Designing a minibinder against a BppU N-terminal domain-containing protein

The surface this binder covers consists of the target's N-terminal stretch, a nearby strand and the loop that follows it. The target is a BppU N-terminal domain-containing protein, possibly just one domain of it.

Target sequence: MSSFKVPLKIDQGGTFQKVVTWKAGTPATPVDLTGCSALAHIRAKISSPTTLLELSTSDGTITLGDDAGTVTIAIDAETTAAITWTQAVYDLEIYFPDGTVRRLLSGTVTVSPEVTRD

The starting binder, 72 residues long: DDEEEIREAFYDAIESFLEELEESDLSSYGLEIKFYRDPDGSYYGIARFKNDPDRYVKLEFDGNGLTIEYNP

Predicted structure:
């Protein structure tokens, strides 16, 4: 399965949240993500050795909704305010308890600079 | 433009959906592709075979989130 292209548009200094619901089967039902973990790297380019941001279930920036099939990406305002780059790429992988790894999401990350400042 | 980016994401999903089908599946005529916007601003995209409607891909963008139904 190829990943789904989902652009992320972050407003610098604002809270960012994106919710993706994954359904499959006949009839279509939420994919059970119970016991799964997730990891996403944001990099300037695919080949870049340096990670600009890491998002994960372990640090709470990614939350999985178990039998609801949801993947929530949440980045707080303090973190987005500190972003110094304006364009990047990312992918997001789901790790299943049976060892299966699925790259669910990929795309561009664009950061809109804030104009209003303290 | 959000609409153009959403439309591209849908056509990429169609491409992935078709790549997972066997050639015998691809001989089926009757693939319906619809992409439209509701009055509330949500976007819907679906690709489905008329003769095998359980095999489809659907994306729904509702401003706050994305719902993916993926049944190749």
């Amino acid at each position: 399965m190829s990943s789904f292209k989902v652009p992320l548009k972050i407003d610098q200094g604002g809270t960012f949240q994106k919710v993706v619901t994954w359904k499959a089967g006949t009839p279509a039902t939420p994919v059970d993500l119970t016991g799964c973990s997730a990891l996403a790297h944001i990099r300037a380019k695919i080949s870049s050795p340096t990670t600009l941001l890491e998002l994960s279930t372990s640090d709470g920036t990614i939350t999985l909704g178990d039998d609801a099939g949801t993947v929530t990406i949440a980045i707080d305002a303090e973190t987005t305010a500190a972003i110094t780059w304006t364009q990047a790429v990312y992918d997001l992988e789901i790790y299943f308890p049976d060892g299966t790894v699925r790259r669910l999401l990929s795309g561009t990350v664009t950061v809109s600079p804030e104009v209003t400042r303290d | 433009d959000d609409e153009e980016e959403i439309r591209e994401a849908f056509y990429d999903a169609i491409e992935s959906f078709l790549e997972e089908l066997e050639e015998s599946d691809l001989s089926s005529y009757g693939l319906e592709i619809k992409f439209y916007r509701d009055p509330d601003g949500s976007y819907y995209g679906i690709a489905r075979f008329k003769n095998d409607p359980d095999r489809y891909v659907k994306l729904e963008f509702d401003g706050n989130g994305l719902t993916i139904e993926y049944n190749p």

The binder's first helix lies along the target's N-terminal stretch, while its fourth strand pairs backbone to backbone with the target's Val19, Thr21 and Lys23. All structures here are models, and every effect on binding is predicted from them rather than measured. Each design mutates the binder, starting from the running best.

1. What happens if we change glutamate 8 to glutamine, aspartate 54 to leucine and leucine 66 to phenylalanine? The first has no steady contact, the second touches the target's Thr26, and the third, on the pairing strand, rests on its Val6 and Val20. Computed binding goes down sharply, and no reliable pose emerges. An aromatic ring may be too bulky at 66, though the mutations cannot be separated.

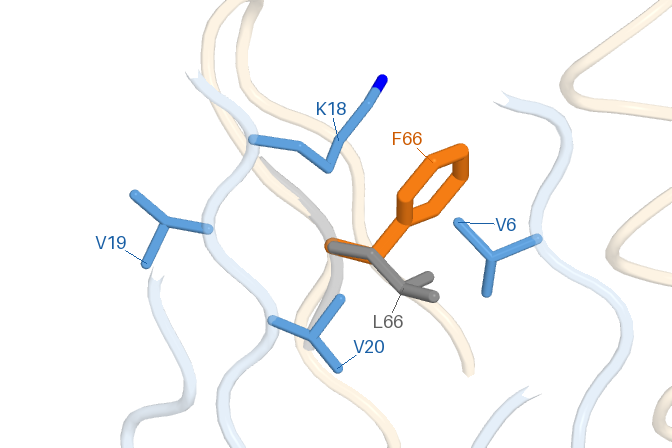
Leucine 66 to phenylalanine beside the target's Val6, Lys18, Val19 and Val20, with the old side chain gray, the new one orange and target residues blue. These views use one predicted model apiece and draw its polar contacts as dashes; the text goes by what most predictions agree on, which may be fewer bonds.

2. How about asparagine 64 to tryptophan, in a loop that just grazes the target's Val19? This design ranks lower. Tryptophan finds no steady partner, and may suit the loop's shape less well than asparagine.

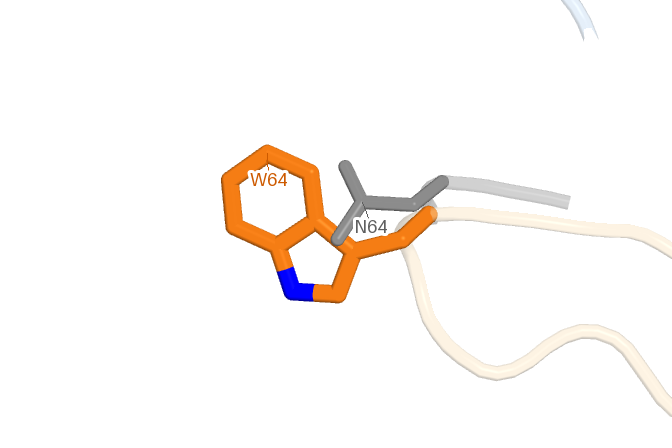
Asparagine 64 to tryptophan, with no target residue near enough to draw.

3. What if the helix changes aspartate 2 to glutamate, serine 16 to threonine and glutamate 20 to glutamine? These residues respectively form a salt bridge with the target's Lys9, brush its Ser2, and both touch its Met1 and hydrogen-bond to that backbone. The modelled interface deteriorates. Threonine reaches the target's Ser3 backbone and Phe4, and glutamine shifts to Ser2, but the bonds to Lys9 and Met1 vanish, perhaps outweighing those gains.

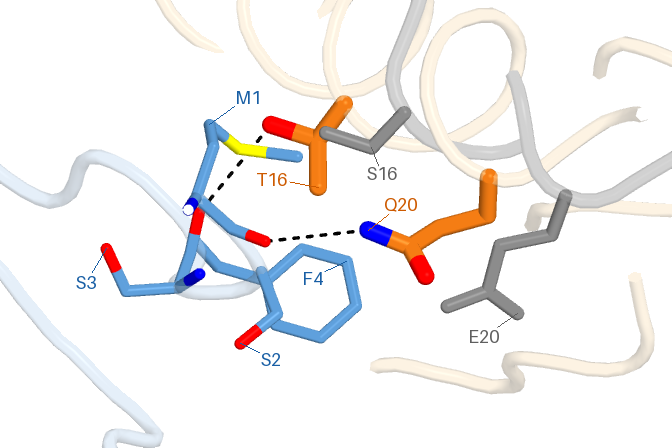
Glutamate 20 to glutamine and serine 16 to threonine, with the target's Met1, Ser2, Ser3 and Phe4.

4. Does it matter if we shorten glutamate 20 to aspartate, where it meets the side chain and backbone of the target's Met1? The design comes out ahead in the prediction and becomes the running best. Aspartate still touches Met1 but loses the hydrogen bond, so that bond appears dispensable. The contacts do not explain the gain.

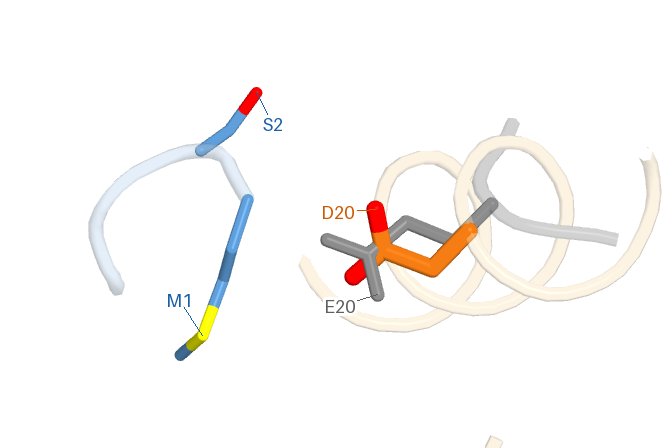
Glutamate 20 to aspartate near the target's Met1 and Ser2.

5. What would glutamate 5 to isoleucine and leucine 66 to arginine do? The glutamate pairs with the target's Lys9, and the leucine lies against its Val6 and Val20. They are expected to hurt badly, and the model cannot place the binder reliably. Removing a salt bridge and pushing a charge among valines are both plausible causes.

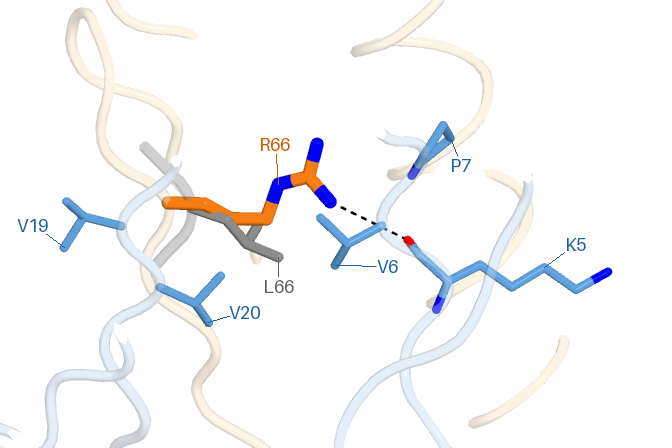
Leucine 66 to arginine amid the target's Lys5, Val6, Pro7, Val19 and Val20.

6. And serine 16 to asparagine with leucine 66 to valine? The serine skims the target's Ser2, while the leucine covers its Val6 and Val20. Computed binding goes up, and both mutations enter the running best. Asparagine nestles against Ser2 and hydrogen-bonds to the target's Ser3 backbone. Valine gives up Val20 but keeps Val6 and the strand pairing. The added bond or valine's liking for strands could account for the gain.

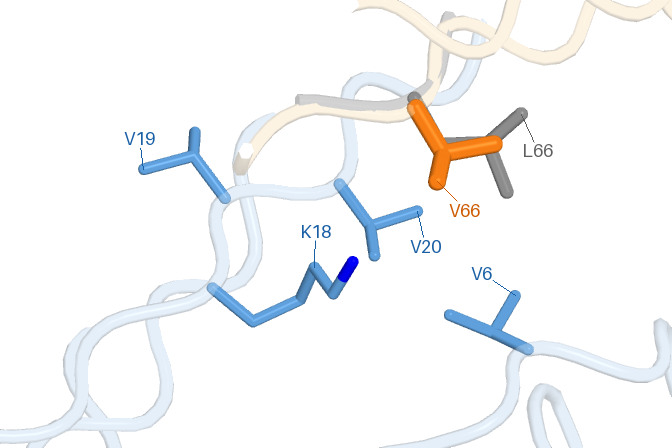
Leucine 66 to valine with the target's Val6, Lys18, Val19 and Val20.

7. How does asparagine 16 to histidine fare alongside aspartate 54 to leucine? The asparagine engages the target's Ser2 and Ser3, and the aspartate its Thr26. This design falls behind in the prediction. Both new residues keep the same partners, so the contacts leave the loss unexplained.

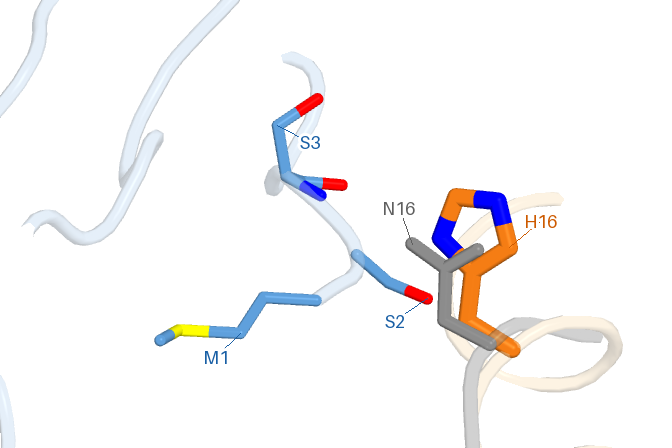
Asparagine 16 to histidine beside the target's Met1, Ser2 and Ser3.

8. What about asparagine 16 to methionine and tyrosine 70 to glutamate? The asparagine bonds to the target's Ser3 backbone, and the tyrosine leans on its Phe4 while pairing with the Lys23 backbone. The modelled interface deteriorates greatly. Glutamate keeps those contacts and adds a hydrogen bond to the target's Trp22 and a salt bridge to its Arg102. Methionine and the binder's Val57 and Leu59 reach Phe4, but the bond to Ser3 disappears, as does the binder's Asn71 bond to the target's Gly25. The added contacts may be poor compensation for those bonds and for an aromatic ring beside Phe4.

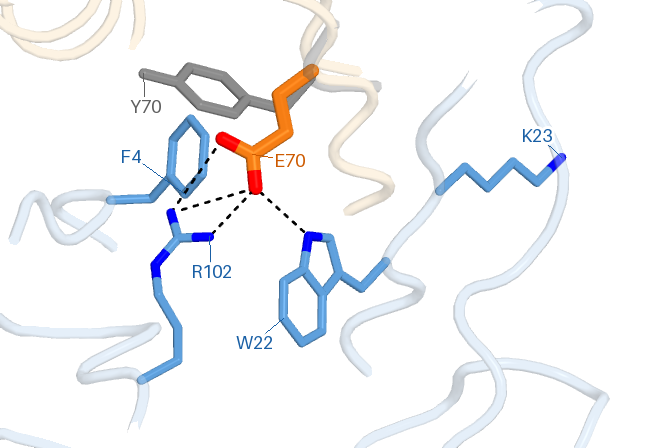
Tyrosine 70 to glutamate with the target's Phe4, Trp22, Lys23 and Arg102.

9. What comes of alanine 9 to serine, aspartate 38 to lysine and tyrosine 44 to valine? Only the alanine, in the helix, steadily touches the target, at Lys5. The design ranks higher, and all three mutations are carried forward. Serine's hydroxyl hydrogen-bonds to the Lys5 backbone, a plausible source of the gain. The other two remain out of contact but could contribute through the binder's fold or charge.

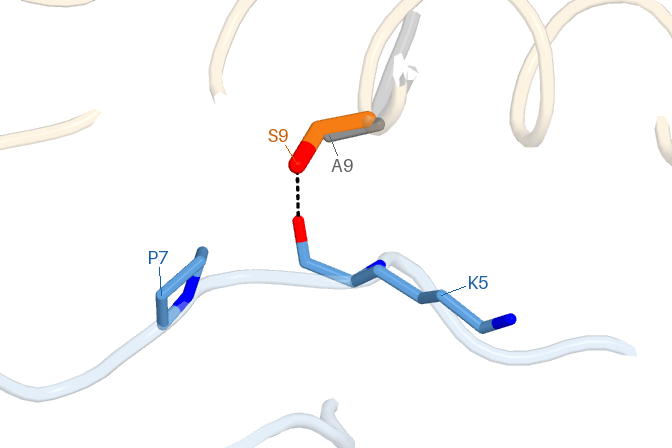
Alanine 9 to serine near the target's Lys5 and Pro7.

10. What if we change aspartate 1 to serine and glutamate 5 to aspartate? The former has no steady partner, while the latter now lies on the target's Pro7 and pairs with its Lys9. Computed binding holds about level, so the running best stays. The salt bridge survives and may be what matters, since the Pro7 contact goes, along with that between the binder's Ala13 and the target's Phe4.

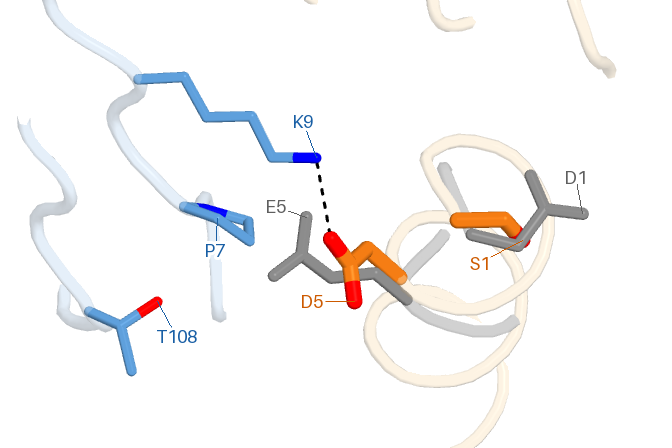
Glutamate 5 to aspartate and aspartate 1 to serine, with the target's Pro7, Lys9 and Thr108.

11. How does glutamate 5 to aspartate combine with aspartate 12 to tyrosine and glutamate 15 to aspartate? The first meets the target's Pro7 and Lys9, the second forms a salt bridge with its Lys5, and the third has no steady contact. The design ranks about the same. The Lys9 bridge persists, and tyrosine lies against Lys5, perhaps trading charge attraction for contact with lysine's hydrocarbon stem.

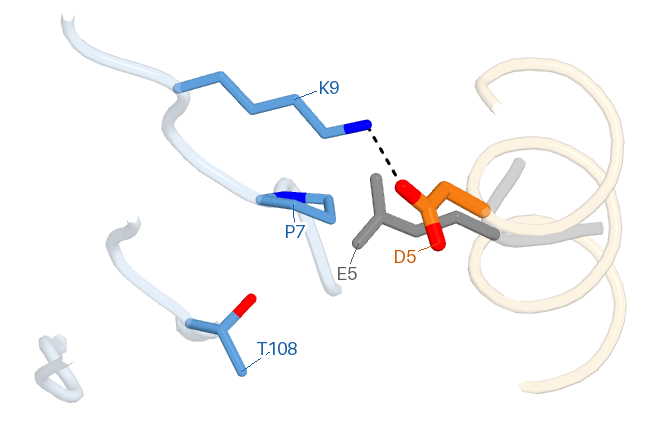
Glutamate 5 to aspartate with the target's Pro7, Lys9 and Thr108.

12. What follows from tyrosine 56 to tryptophan, isoleucine 68 to glutamine and asparagine 71 to aspartate? The tyrosine grazes the target's Ala28, the isoleucine sits against its Phe4 and Val20 from the pairing strand, and the asparagine bonds to its Gly25 backbone. Computed binding drops steeply, with no dependable pose. A polar amide between hydrophobic residues is a likely culprit, although either companion mutation could share the blame.

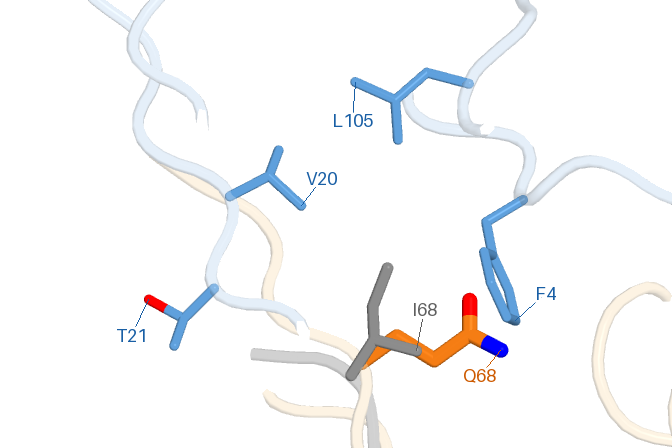
Isoleucine 68 to glutamine, overlaid on the earlier design's pose, with the target's Phe4, Val20, Thr21 and Leu105.

13. And glutamate 5 to aspartate with glutamate 32 to asparagine? The first contacts the target's Pro7 and Lys9, and the second has no steady partner. The prediction hardly moves. Lys9 stays paired, the binder's Asp20 regains a lapsed contact with the target's Met1, and the binder's Asp12 loses its bridge to the target's Lys5. These shifts may be minor or may cancel.

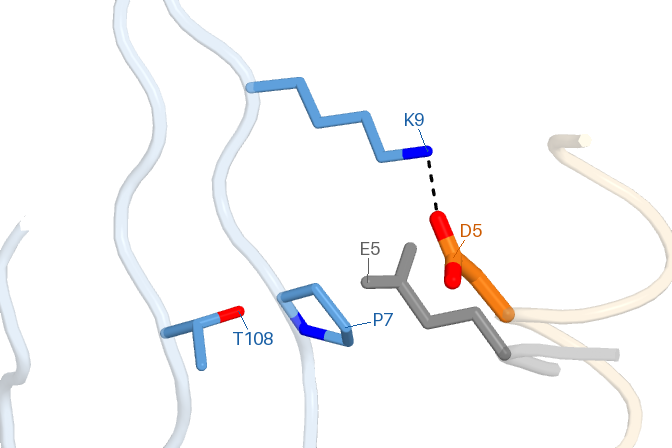
Glutamate 5 to aspartate near the target's Pro7, Lys9 and Thr108.

14. What do glutamate 5 to aspartate and aspartate 12 to tyrosine do as a pair, replacing the partners of the target's Lys9 and Lys5? The design comes out level in the prediction. Aspartate holds Lys9, tyrosine rests on Lys5, and the binder's Asp20 touches the target's Met1. Either acid seems to serve at position 5.

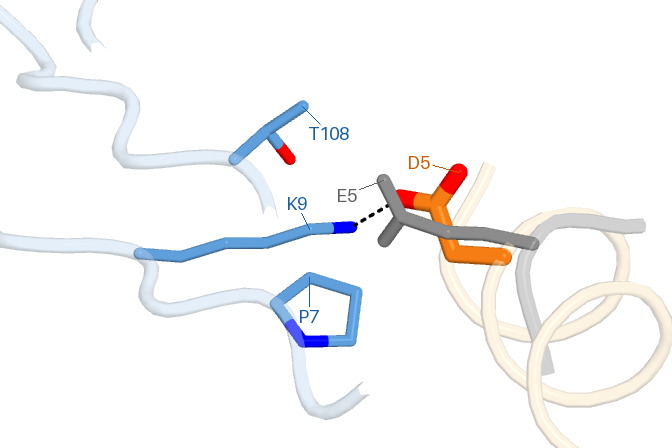
Glutamate 5 to aspartate beside the target's Pro7, Lys9 and Thr108.

15. What does aspartate 12 to tyrosine do alone, where the acid pairs with the target's Lys5? It is expected neither to help nor to hurt. Tyrosine keeps the contact without the salt bridge, showing that this charge pair is replaceable in the model.

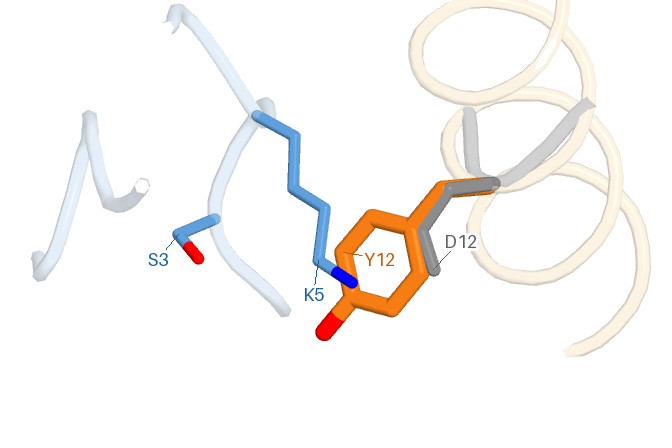
Aspartate 12 to tyrosine with the target's Ser3 and Lys5.

16. What if we combine asparagine 16 to phenylalanine, aspartate 54 to glycine and glutamate 69 to arginine? The asparagine now hydrogen-bonds to the target's Ser2 and Ser3, the aspartate touches its Thr26, and the glutamate lies on its Lys23 and Ala28. The design ranks lower. Glycine's backbone bonds to Thr26, and the binder's Tyr56 and Leu59 reach the target's Gly25 and Phe4, respectively. However, phenylalanine covers Ser2 through Phe4 without the hydrogen bonds, and arginine brings positive charge close to Lys23. Either could explain the loss.

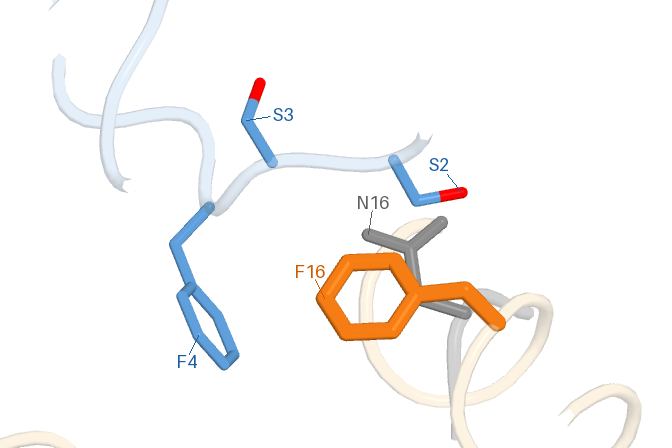
Asparagine 16 to phenylalanine with the target's Ser2, Ser3 and Phe4.

17. Does lengthening two loop residues, aspartate 54 to glutamate and asparagine 64 to glutamine, make a difference? One touches the target's Thr26, and the other now pairs with its Val19 backbone. The modelled interface is essentially unchanged. Both contacts survive, as might be expected when the chemistry is conserved and the Val19 bond uses only backbone atoms.

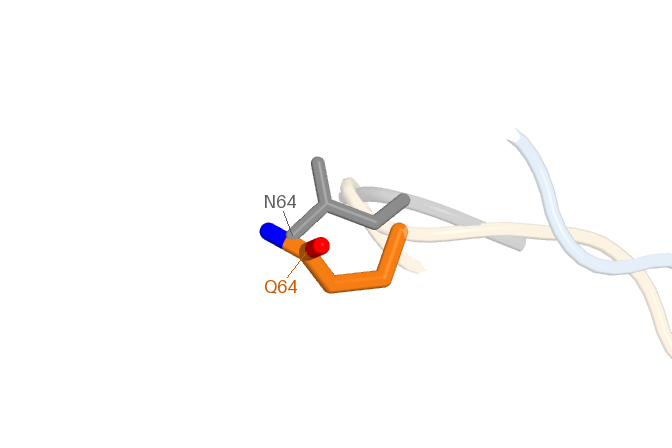
Asparagine 64 to glutamine, with no target residue close enough to show.

18. How about glycine 65 to serine, where the pairing strand skims the target's Lys18 and Val19? Computed binding stays about where it was. Serine brushes only Val19, and the binder's Val66 slips off the target's Val6. There appears to be room for a small side chain, but little for it to grip.

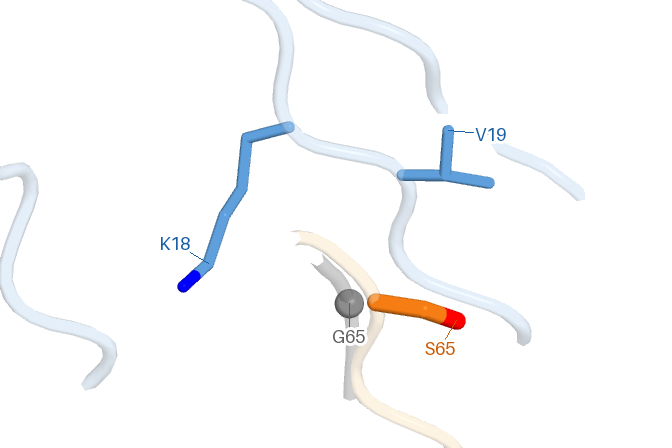
Glycine 65 to serine near the target's Lys18 and Val19.

19. What results from glutamate 19 to aspartate, valine 66 to glutamate and glutamate 69 to lysine? These residues respectively graze the target's Ser2, rest on its Val6, and lie along its Lys23 and Ala28. The design comes out far behind in the prediction. The strand pairing holds and the lysine keeps its partners, but the new glutamate leaves Val6 for a salt bridge with the target's Lys18. The aspartate has no steady contact, and the binder's Asp12 no longer rests on the target's Lys5. Charge at a hydrophobic position may be costly, as may a lysine beside Lys23.

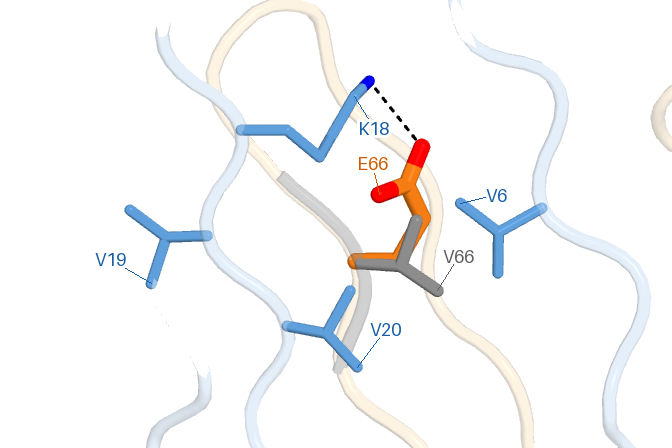
Valine 66 to glutamate with the target's Val6, Lys18, Val19 and Val20.

The overall best is design 9, which ranks far higher than the start and has a confidently modelled interface. It carries alanine 9 to serine, serine 16 to asparagine, glutamate 20 to aspartate, aspartate 38 to lysine, tyrosine 44 to valine and leucine 66 to valine.

Its sequence: DDEEEIRESFYDAIENFLEDLEESDLSSYGLEIKFYRKPDGSYVGIARFKNDPDRYVKLEFDGNGVTIEYNP

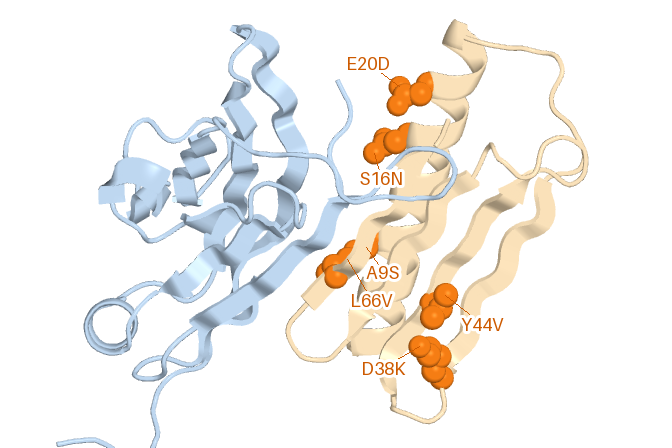
The whole final complex, with the target pale blue, the binder pale orange and side chains that differ from the start as orange spheres.

So what does this target want? The predictions favor a binder strand that pairs with the target's Val19, Thr21 and Lys23 and turns hydrophobic side chains toward its Phe4, Val6 and Val20. That means a compact Val66, Ile68 and an aromatic Tyr70 on the binder, followed by Asn71 bonding to the target's Gly25.

Along the binder's helix, they favor Asp2 and either acid at 5 facing the target's Lys9, with small polar Ser9 and Asn16 bonding to the target's backbone. Position 12 accepts aspartate or tyrosine, and aspartate is preferred to glutamate at 20.

The predictions argue against tryptophan at binder position 64 and, less directly because those mutations came in groups, against bulk or charge at 66, glutamine at 68, glutamate at 70, larger residues at 16 and positive charge at 69. A new salt bridge did not rescue either design that put an acid in place of a hydrophobic strand residue.